Q: The target is a hemerythrin-like metal-binding domain protein from Desulfopila aestuarii.

Target sequence: MNKKRNSHYYQHPQNIHSLYHKAMSPIHWNEDNSVGNSHIDQQHMEWVRIFNKLEDTLLNSSGPPSSEQVELLKQILDFTREHFLEEERIMALHGYPNIVRHRRMHKDFELQLYEKFRLVIAGELVLHSELIAMIRHWFINHTSSEDRRAFEFIHTTTDHT

Starting minibinder: ESTAEEAKEPEDDFAEDFERVFDKFDQRLDRVRARSDDDDDDDDREEEIERIYDENRDQFARAERPFDRVLDALVRAYARARRR

Predicted complex (target, then binder):
């Protein structure tokens, strides 16, 4: 007798807004997040700025996501793809040996998002805070681990030769 | 060639095309990085890496068109929801 009708009742919009309003704090970029390349650091900072704007608009509204919020989502994803290409180019120029694995991580993230958004359009998945949190989690984890590892390697090897 | 034009919208084609474009690019990149027998070739290697990225930017963008269309469709769907 449980909630078979909840998809019709719009549980997703109300629950999404409650979660966003309660849980989300801005991402704070600081010097500890630097990977040692000023151009890449500026792109990471710009990503954070756009993402915080997206989250702020979600916290300040009730109901389903607006077209403006989805436009911000598109904006950050477009920025992410350009950022991936620039990051990979710099790693290639500096001879990072694991660049193919690094590019695979970027590609897998894009394919995962494509599948999720396709399901949302088909009505088989709801655009939930979980999707926004997945993007936040992925970016923060990737930049603080995989990007840092790559640029630490590049910095160390260029200092020896 | 005409069958590829008819299949430009399927979801399976996006993932396969995206992976194929990346795999070919990675093979080309690895060949350039592996050719260094001489330190004097560093400027030539950097220039070829830059050229390879420039040559493939359009291919990457086209391989991503289905993703762009999904995002555009998402924006349109939520614009219609605002009419109430």
């Amino acid at each position: 007798m449980n909630k078979k009708r909840n998809s019709h009742y719009y549980q997703h919009p109300q629950n999404i807004h409650s979660l966003y309003h309660k849980a989300m704090s801005p991402i704070h970029w600081n010097e500890d997040n630097s990977v040692g390349n000023s151009h890449i650091d500026q792109q990471h900072m710009e990503w954070v700025r756009i993402f915080n704007k997206l989250e702020d608009t979600l916290l300040n509204s009730s109901g389903p996501p607006s077209s403006e919020q989805v436009e911000l989502l598109k904006q950050i994803l477009d920025f992410t793809r350009e950022h991936f290409l620039e990051e990979e180019r710099i790693m290639a120029l500096h001879g990072y040996p694991n660049i193919v694995r690094h590019r695979r991580m970027h590609k897998d993230f894009e394919l995962q998002l494509y599948e999720k958004f396709r399901l949302v359009i088909a009505g088989e998945l709801v655009l939930h805070s979980e999707l926004i949190a997945m993007i936040r989690h992925w970016f923060i984890n990737h930049t603080s681990s995989e990007d840092r590892r790559a640029f630490e390697f590049i910095h160390t090897t260029t200092d020896h030769t | 060639e005409s069958t590829a034009e008819e299949a430009k919208e399927p979801e399976d084609d996006f993932a396969e095309d995206f992976e194929r474009v990346f795999d070919k690019f990675d093979q080309r990149l690895d060949r350039v990085r592996a050719r260094s027998d001489d330190d004097d070739d560093d400027d030539d290697r950097e220039e070829e890496i830059e050229r390879i990225y420039d040559e493939n930017r359009d291919q990457f963008a086209r391989a991503e068109r289905p993703f762009d269309r999904v995002l555009d469709a998402l924006v349109r769907a939520y614009a219609r929801a605002r009419r109430r």

A: All structures and binding outcomes here are computed predictions, not measurements.

Q: Which direction does binding move with F18E/E50W in the binder?

A: Sharply downward, by prediction. In the starting design, F18 lies against target K107, E110 and L111, while E50 forms a salt bridge with target R89. The candidate cannot be placed reliably. Putting an acid near target E110 and removing a charge pair could both hurt, but their effects are not separated.

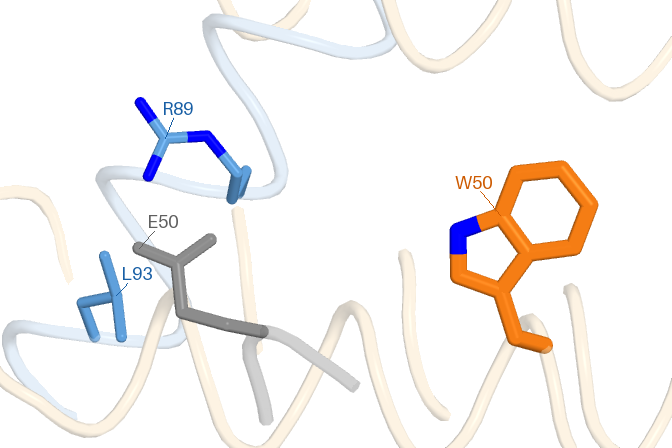
E50W overlaid on the earlier pose, with the old side chain gray, the new one orange, and target R89 and L93 blue. Dashes in these pictures mark polar contacts in a single prediction; the text goes by what most predictions agree on, which may be fewer bonds.

Q: What would you expect from R84I?

A: Expect much weaker binding, likely. Neither side chain at this loop position holds a target contact. Elsewhere, binder E11 loses its packing with target Y114 and R118, while binder D23 gains a salt bridge to target R104. The contacts do not explain so large a drop.

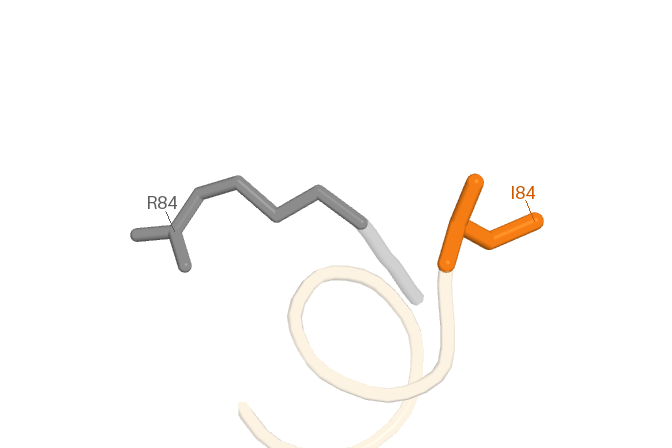
R84I, with the old binder overlaid on the new pose.

Q: Does F22L/L29I retain less affinity than the incumbent, the best design so far?

A: Yes, it is predicted to retain less. Binder F22 rests against target R103 and K107, whereas leucine meets R103 and R104. Binder L29 reaches target A92 and I99, but isoleucine finds no lasting partner. Both edits stay hydrophobic, so shape may matter at one or both sites.

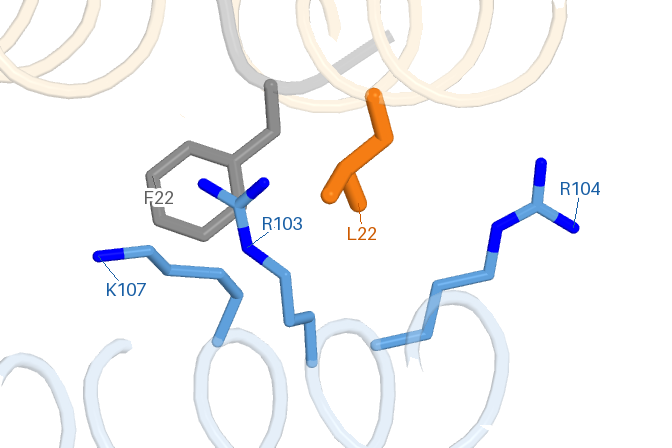
F22L beside target R103, R104 and K107.

Q: Does L71F make this a better binder?

A: No, a far worse one in the model. Leucine touches target L77 and F117. Phenylalanine adds target K74, Y114, R118 and I121, but the binder shifts, and its E11 and F14 lose contacts. The larger ring may fit only at the first helix's expense.

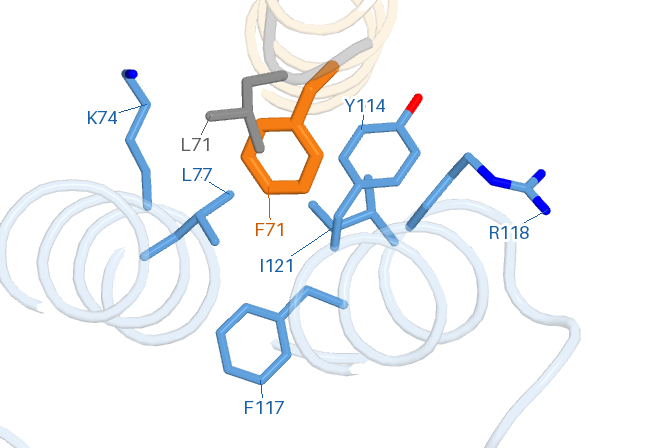
L71F among target K74, L77, Y114, F117, R118 and I121, with the old binder overlaid on the new pose.

Q: Which way does binding go with E19K?

A: Predicted binding falls steeply. Binder E19 makes a salt bridge with target K107, while lysine keeps no stable contact. Replacing attraction with like charges plausibly accounts for the loss.

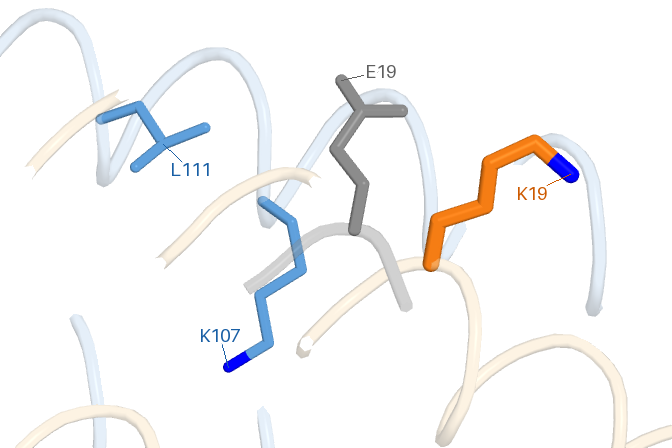
E19K near target K107 and L111.

Q: What should I expect with E50L/Y78D?

A: Expect far weaker binding. The edits remove binder E50's salt bridge to target R89 and the binder ring that covers target P65, V70 and L127. No dependable arrangement emerges. Aspartate seems ill suited to that nonpolar patch, though either edit could be responsible.

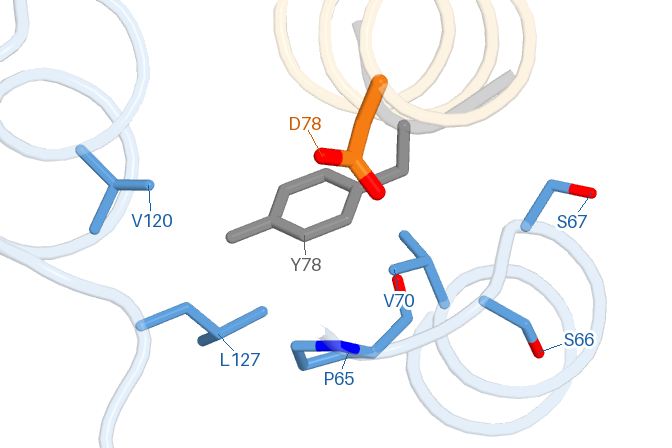
Y78D overlaid on the earlier pose, near target P65, V70 and L127.

Q: Does R33Y/L74I retain less affinity than the incumbent?

A: Yes, much less, as modelled. Binder R33 only grazes target Y96, P97 and I99, while binder L74 nestles against target V70, V120 and I121. The candidate's placement is uncertain, so its contacts cannot show whether the new ring or the altered branching is at fault.

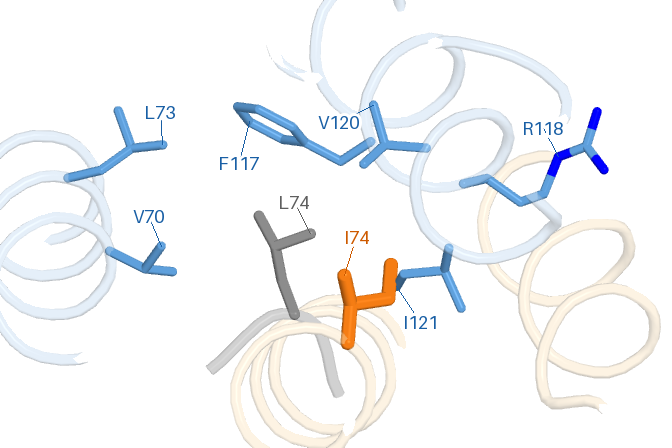
L74I overlaid on the earlier pose, near target V70, V120 and I121.

Q: Does F14R/R82Y improve the binder?

A: No, it is predicted to be far worse. Binder F14 leans on target L111 and Y114, whereas binder R82 merely brushes target S67 and E68. Charging a hydrophobic contact is the likelier cause, but this is an inference from paired edits with no trustworthy new pose.

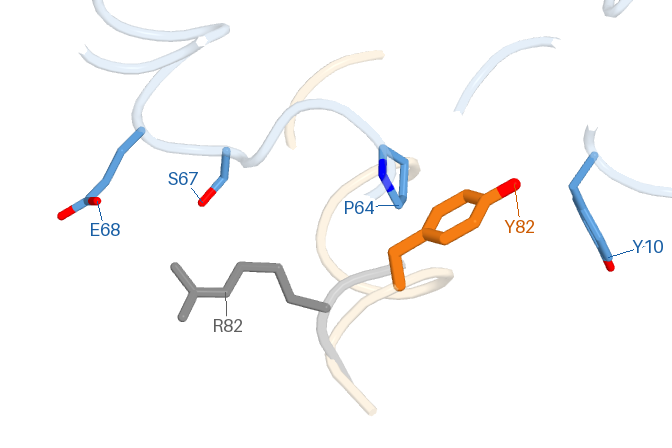
R82Y overlaid on the earlier pose, near target Y10, P64, S67 and E68.

Q: Where does binding move with L71H/L74Y?

A: Far downward, in the prediction. Binder L71 meets target L77 and F117, and binder L74 meets target V70, V120 and I121. The new contacts are unresolved, but bulkier, more polar rings may fit this greasy surface poorly.

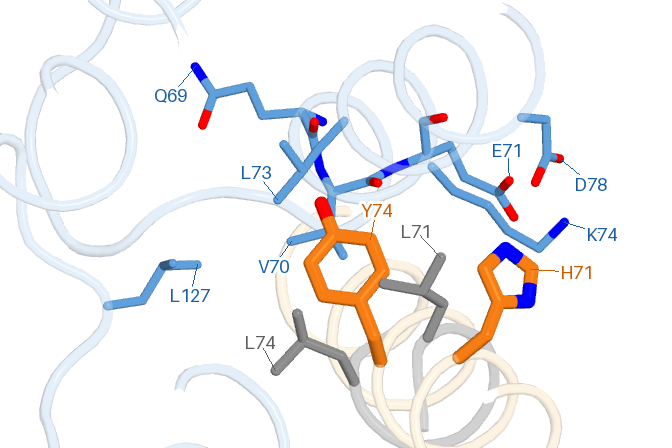
L71H/L74Y overlaid on the earlier pose, near target V70, L73, K74 and D78.

Q: What would you expect from Y78M?

A: Much weaker binding, probably. Binder Y78 spans target P65, V70 and L127, and with methionine the model finds no convincing fit. Hydrophobicity alone seems insufficient here; the ring's broad shape may matter.

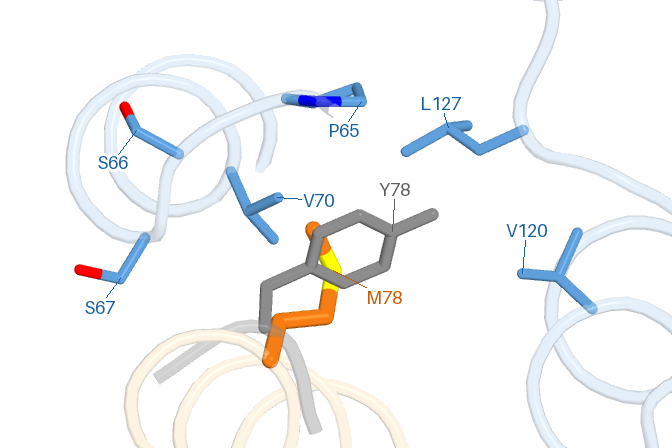
Y78M overlaid on the earlier pose, near target P65, V70 and L127.

Q: Does E46Q/D72Y hold less affinity than the incumbent?

A: Yes, predicted affinity is much lower. Binder E46 touches target L93, and binder D72 skims target K74. Removing acids near target R89 and K74 might cost attraction, but without a reliable pose the cause stays open.

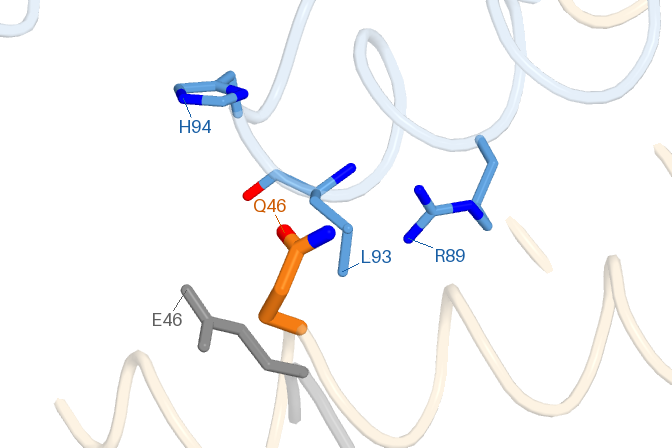
E46Q overlaid on the earlier pose, near target R89, L93 and H94.

Q: Is F18K/L74Y a better binder?

A: No, a much worse one by prediction. Lysine replaces the ring lying against target K107, E110 and L111, and tyrosine replaces the leucine against target V70, V120 and I121. The candidate has no clear placement, perhaps because packing suffers on both helices.

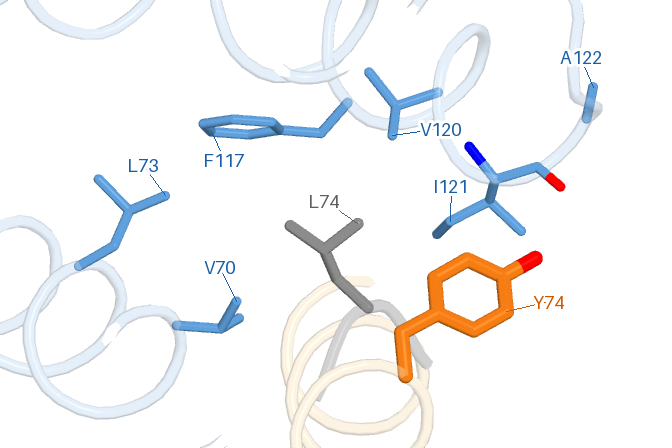
L74Y overlaid on the earlier pose, near target V70, V120 and I121.

Q: Which direction does F18R/E64R take binding?

A: Steeply downward, as computed. Binder F18 again gives up its ring beside target L111. Binder E64, which pairs with target R81 but sits near the like-charged target E110, reverses charge. The resulting contacts are uncertain, and neither edit can be blamed alone.

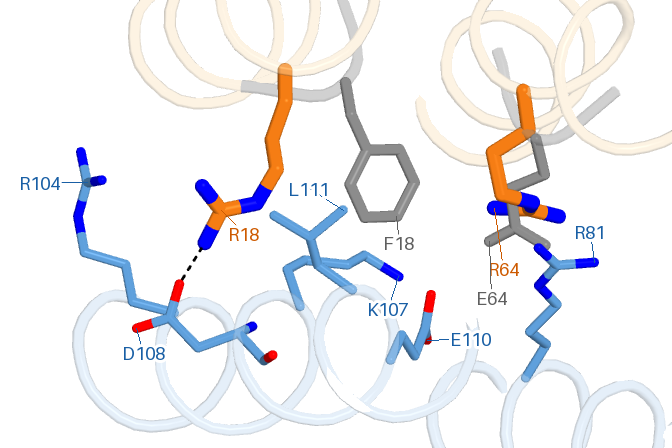
F18R/E64R near target R81, K107, E110 and L111.

Q: What would you expect from E64K?

A: Expect stronger binding, probably. Glutamate's salt bridge to target R81 goes, but so does its proximity to target E110. Lysine instead pairs with target D78 and lies along target Y114, suggesting that a long, positive side chain can suit this spot. The earlier arginine candidate may therefore have suffered from F18R, or from arginine's different shape. E64K is the first edit carried forward, giving a new incumbent.

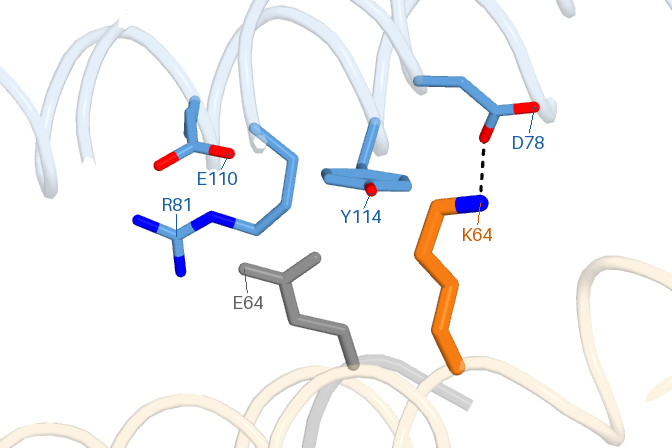
E64K among target D78, R81, E110 and Y114.

Q: With F14N added, is there less affinity than in this new incumbent?

A: Yes, far less is predicted. Binder F14 now rests on target Y114, and with asparagine no settled complex emerges. A small polar amide probably cannot replace that contact between aromatic rings.

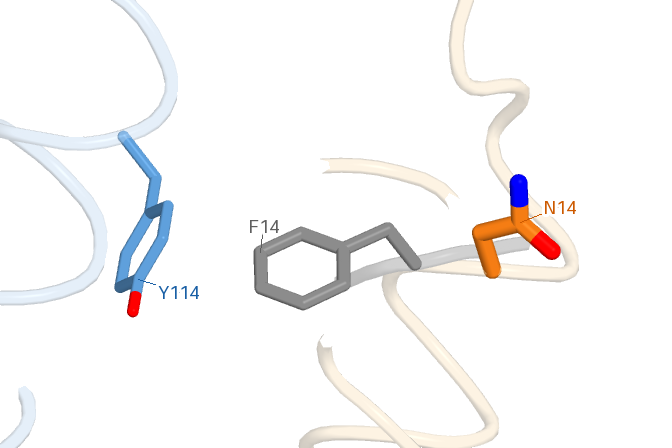
F14N overlaid on the earlier pose, beside target Y114.

Q: Does D26Q make it a better binder?

A: No, the model rates it far worse. Binder D26 forms a salt bridge with target R103, and the glutamine candidate cannot be positioned with confidence. Glutamine is neutral and longer, so charge, reach or both appear important.

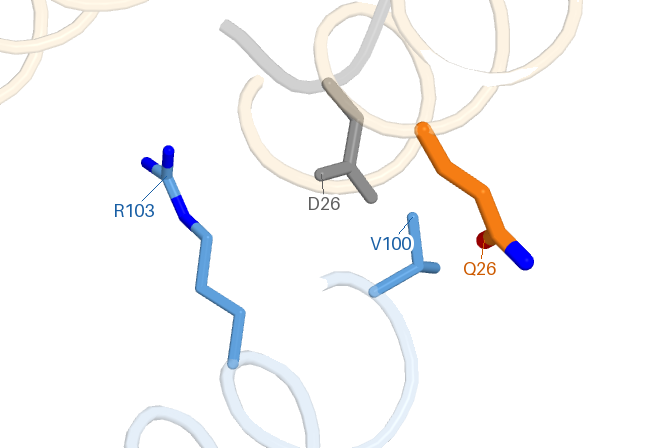
D26Q near target V100 and R103.

Q: Which way does binding move with F25V/Y53F?

A: Upward, by prediction. Binder V25 keeps the contact with target R103 using a smaller side chain. Binder F53 loses tyrosine's hydrogen bond to the backbone of target E88 but still sits against target L85, E88, R89 and A92. That bond appears dispensable here, though the contacts neither explain the gain nor show which edit earns it. Both edits join the incumbent.

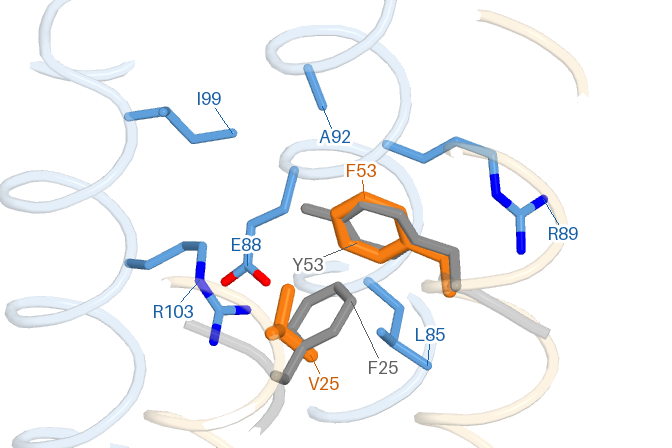
F25V/Y53F with target L85, E88, R89, A92, I99 and R103.

Q: Which design comes out best overall?

A: The starting binder with F25V/Y53F/E64K, which is predicted to bind more strongly than the original.

Final sequence: ESTAEEAKEPEDDFAEDFERVFDKVDQRLDRVRARSDDDDDDDDREEEIERIFDENRDQFARAKRPFDRVLDALVRAYARARRR

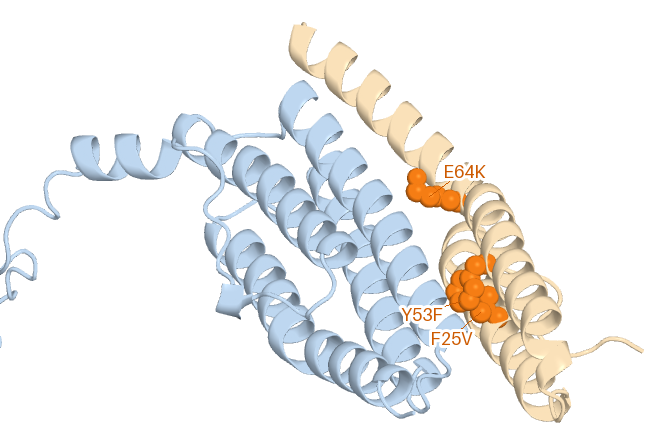
The final complex, with the target pale blue, the binder pale orange and the side chains changed from the start as orange spheres.

Q: What does this target want from a binder?

A: The predictions favor hydrophobic contacts along both binder helices, with charges matched to their neighbors. On the first helix, they favor aromatic F14, F18 and F22 against target Y114, L111 and R103 respectively, plus acidic E19 near target K107 and D26 paired with target R103. Valine suffices at binder position 25, at least alongside F53.

On the second helix, they favor the F53 ring against target L85 and A92, K64 paired with target D78, leucine at 71 near target I121, and tyrosine at 78 on target P65. The best design also keeps L74, now against target A122, and pairs its E50 and D54 with target R89, its R57 with target E82, and its D72 with target K74.

Single edits argue against a small polar residue at binder position 14, charge reversal at 19, a neutral amide at 26, a larger ring at 71 and loss of the ring at 78. R84I also fares poorly, without a clear structural reason. Paired edits suggest, less firmly, avoiding charge at binder position 18 and preserving the acid at 50 and the leucine at 74.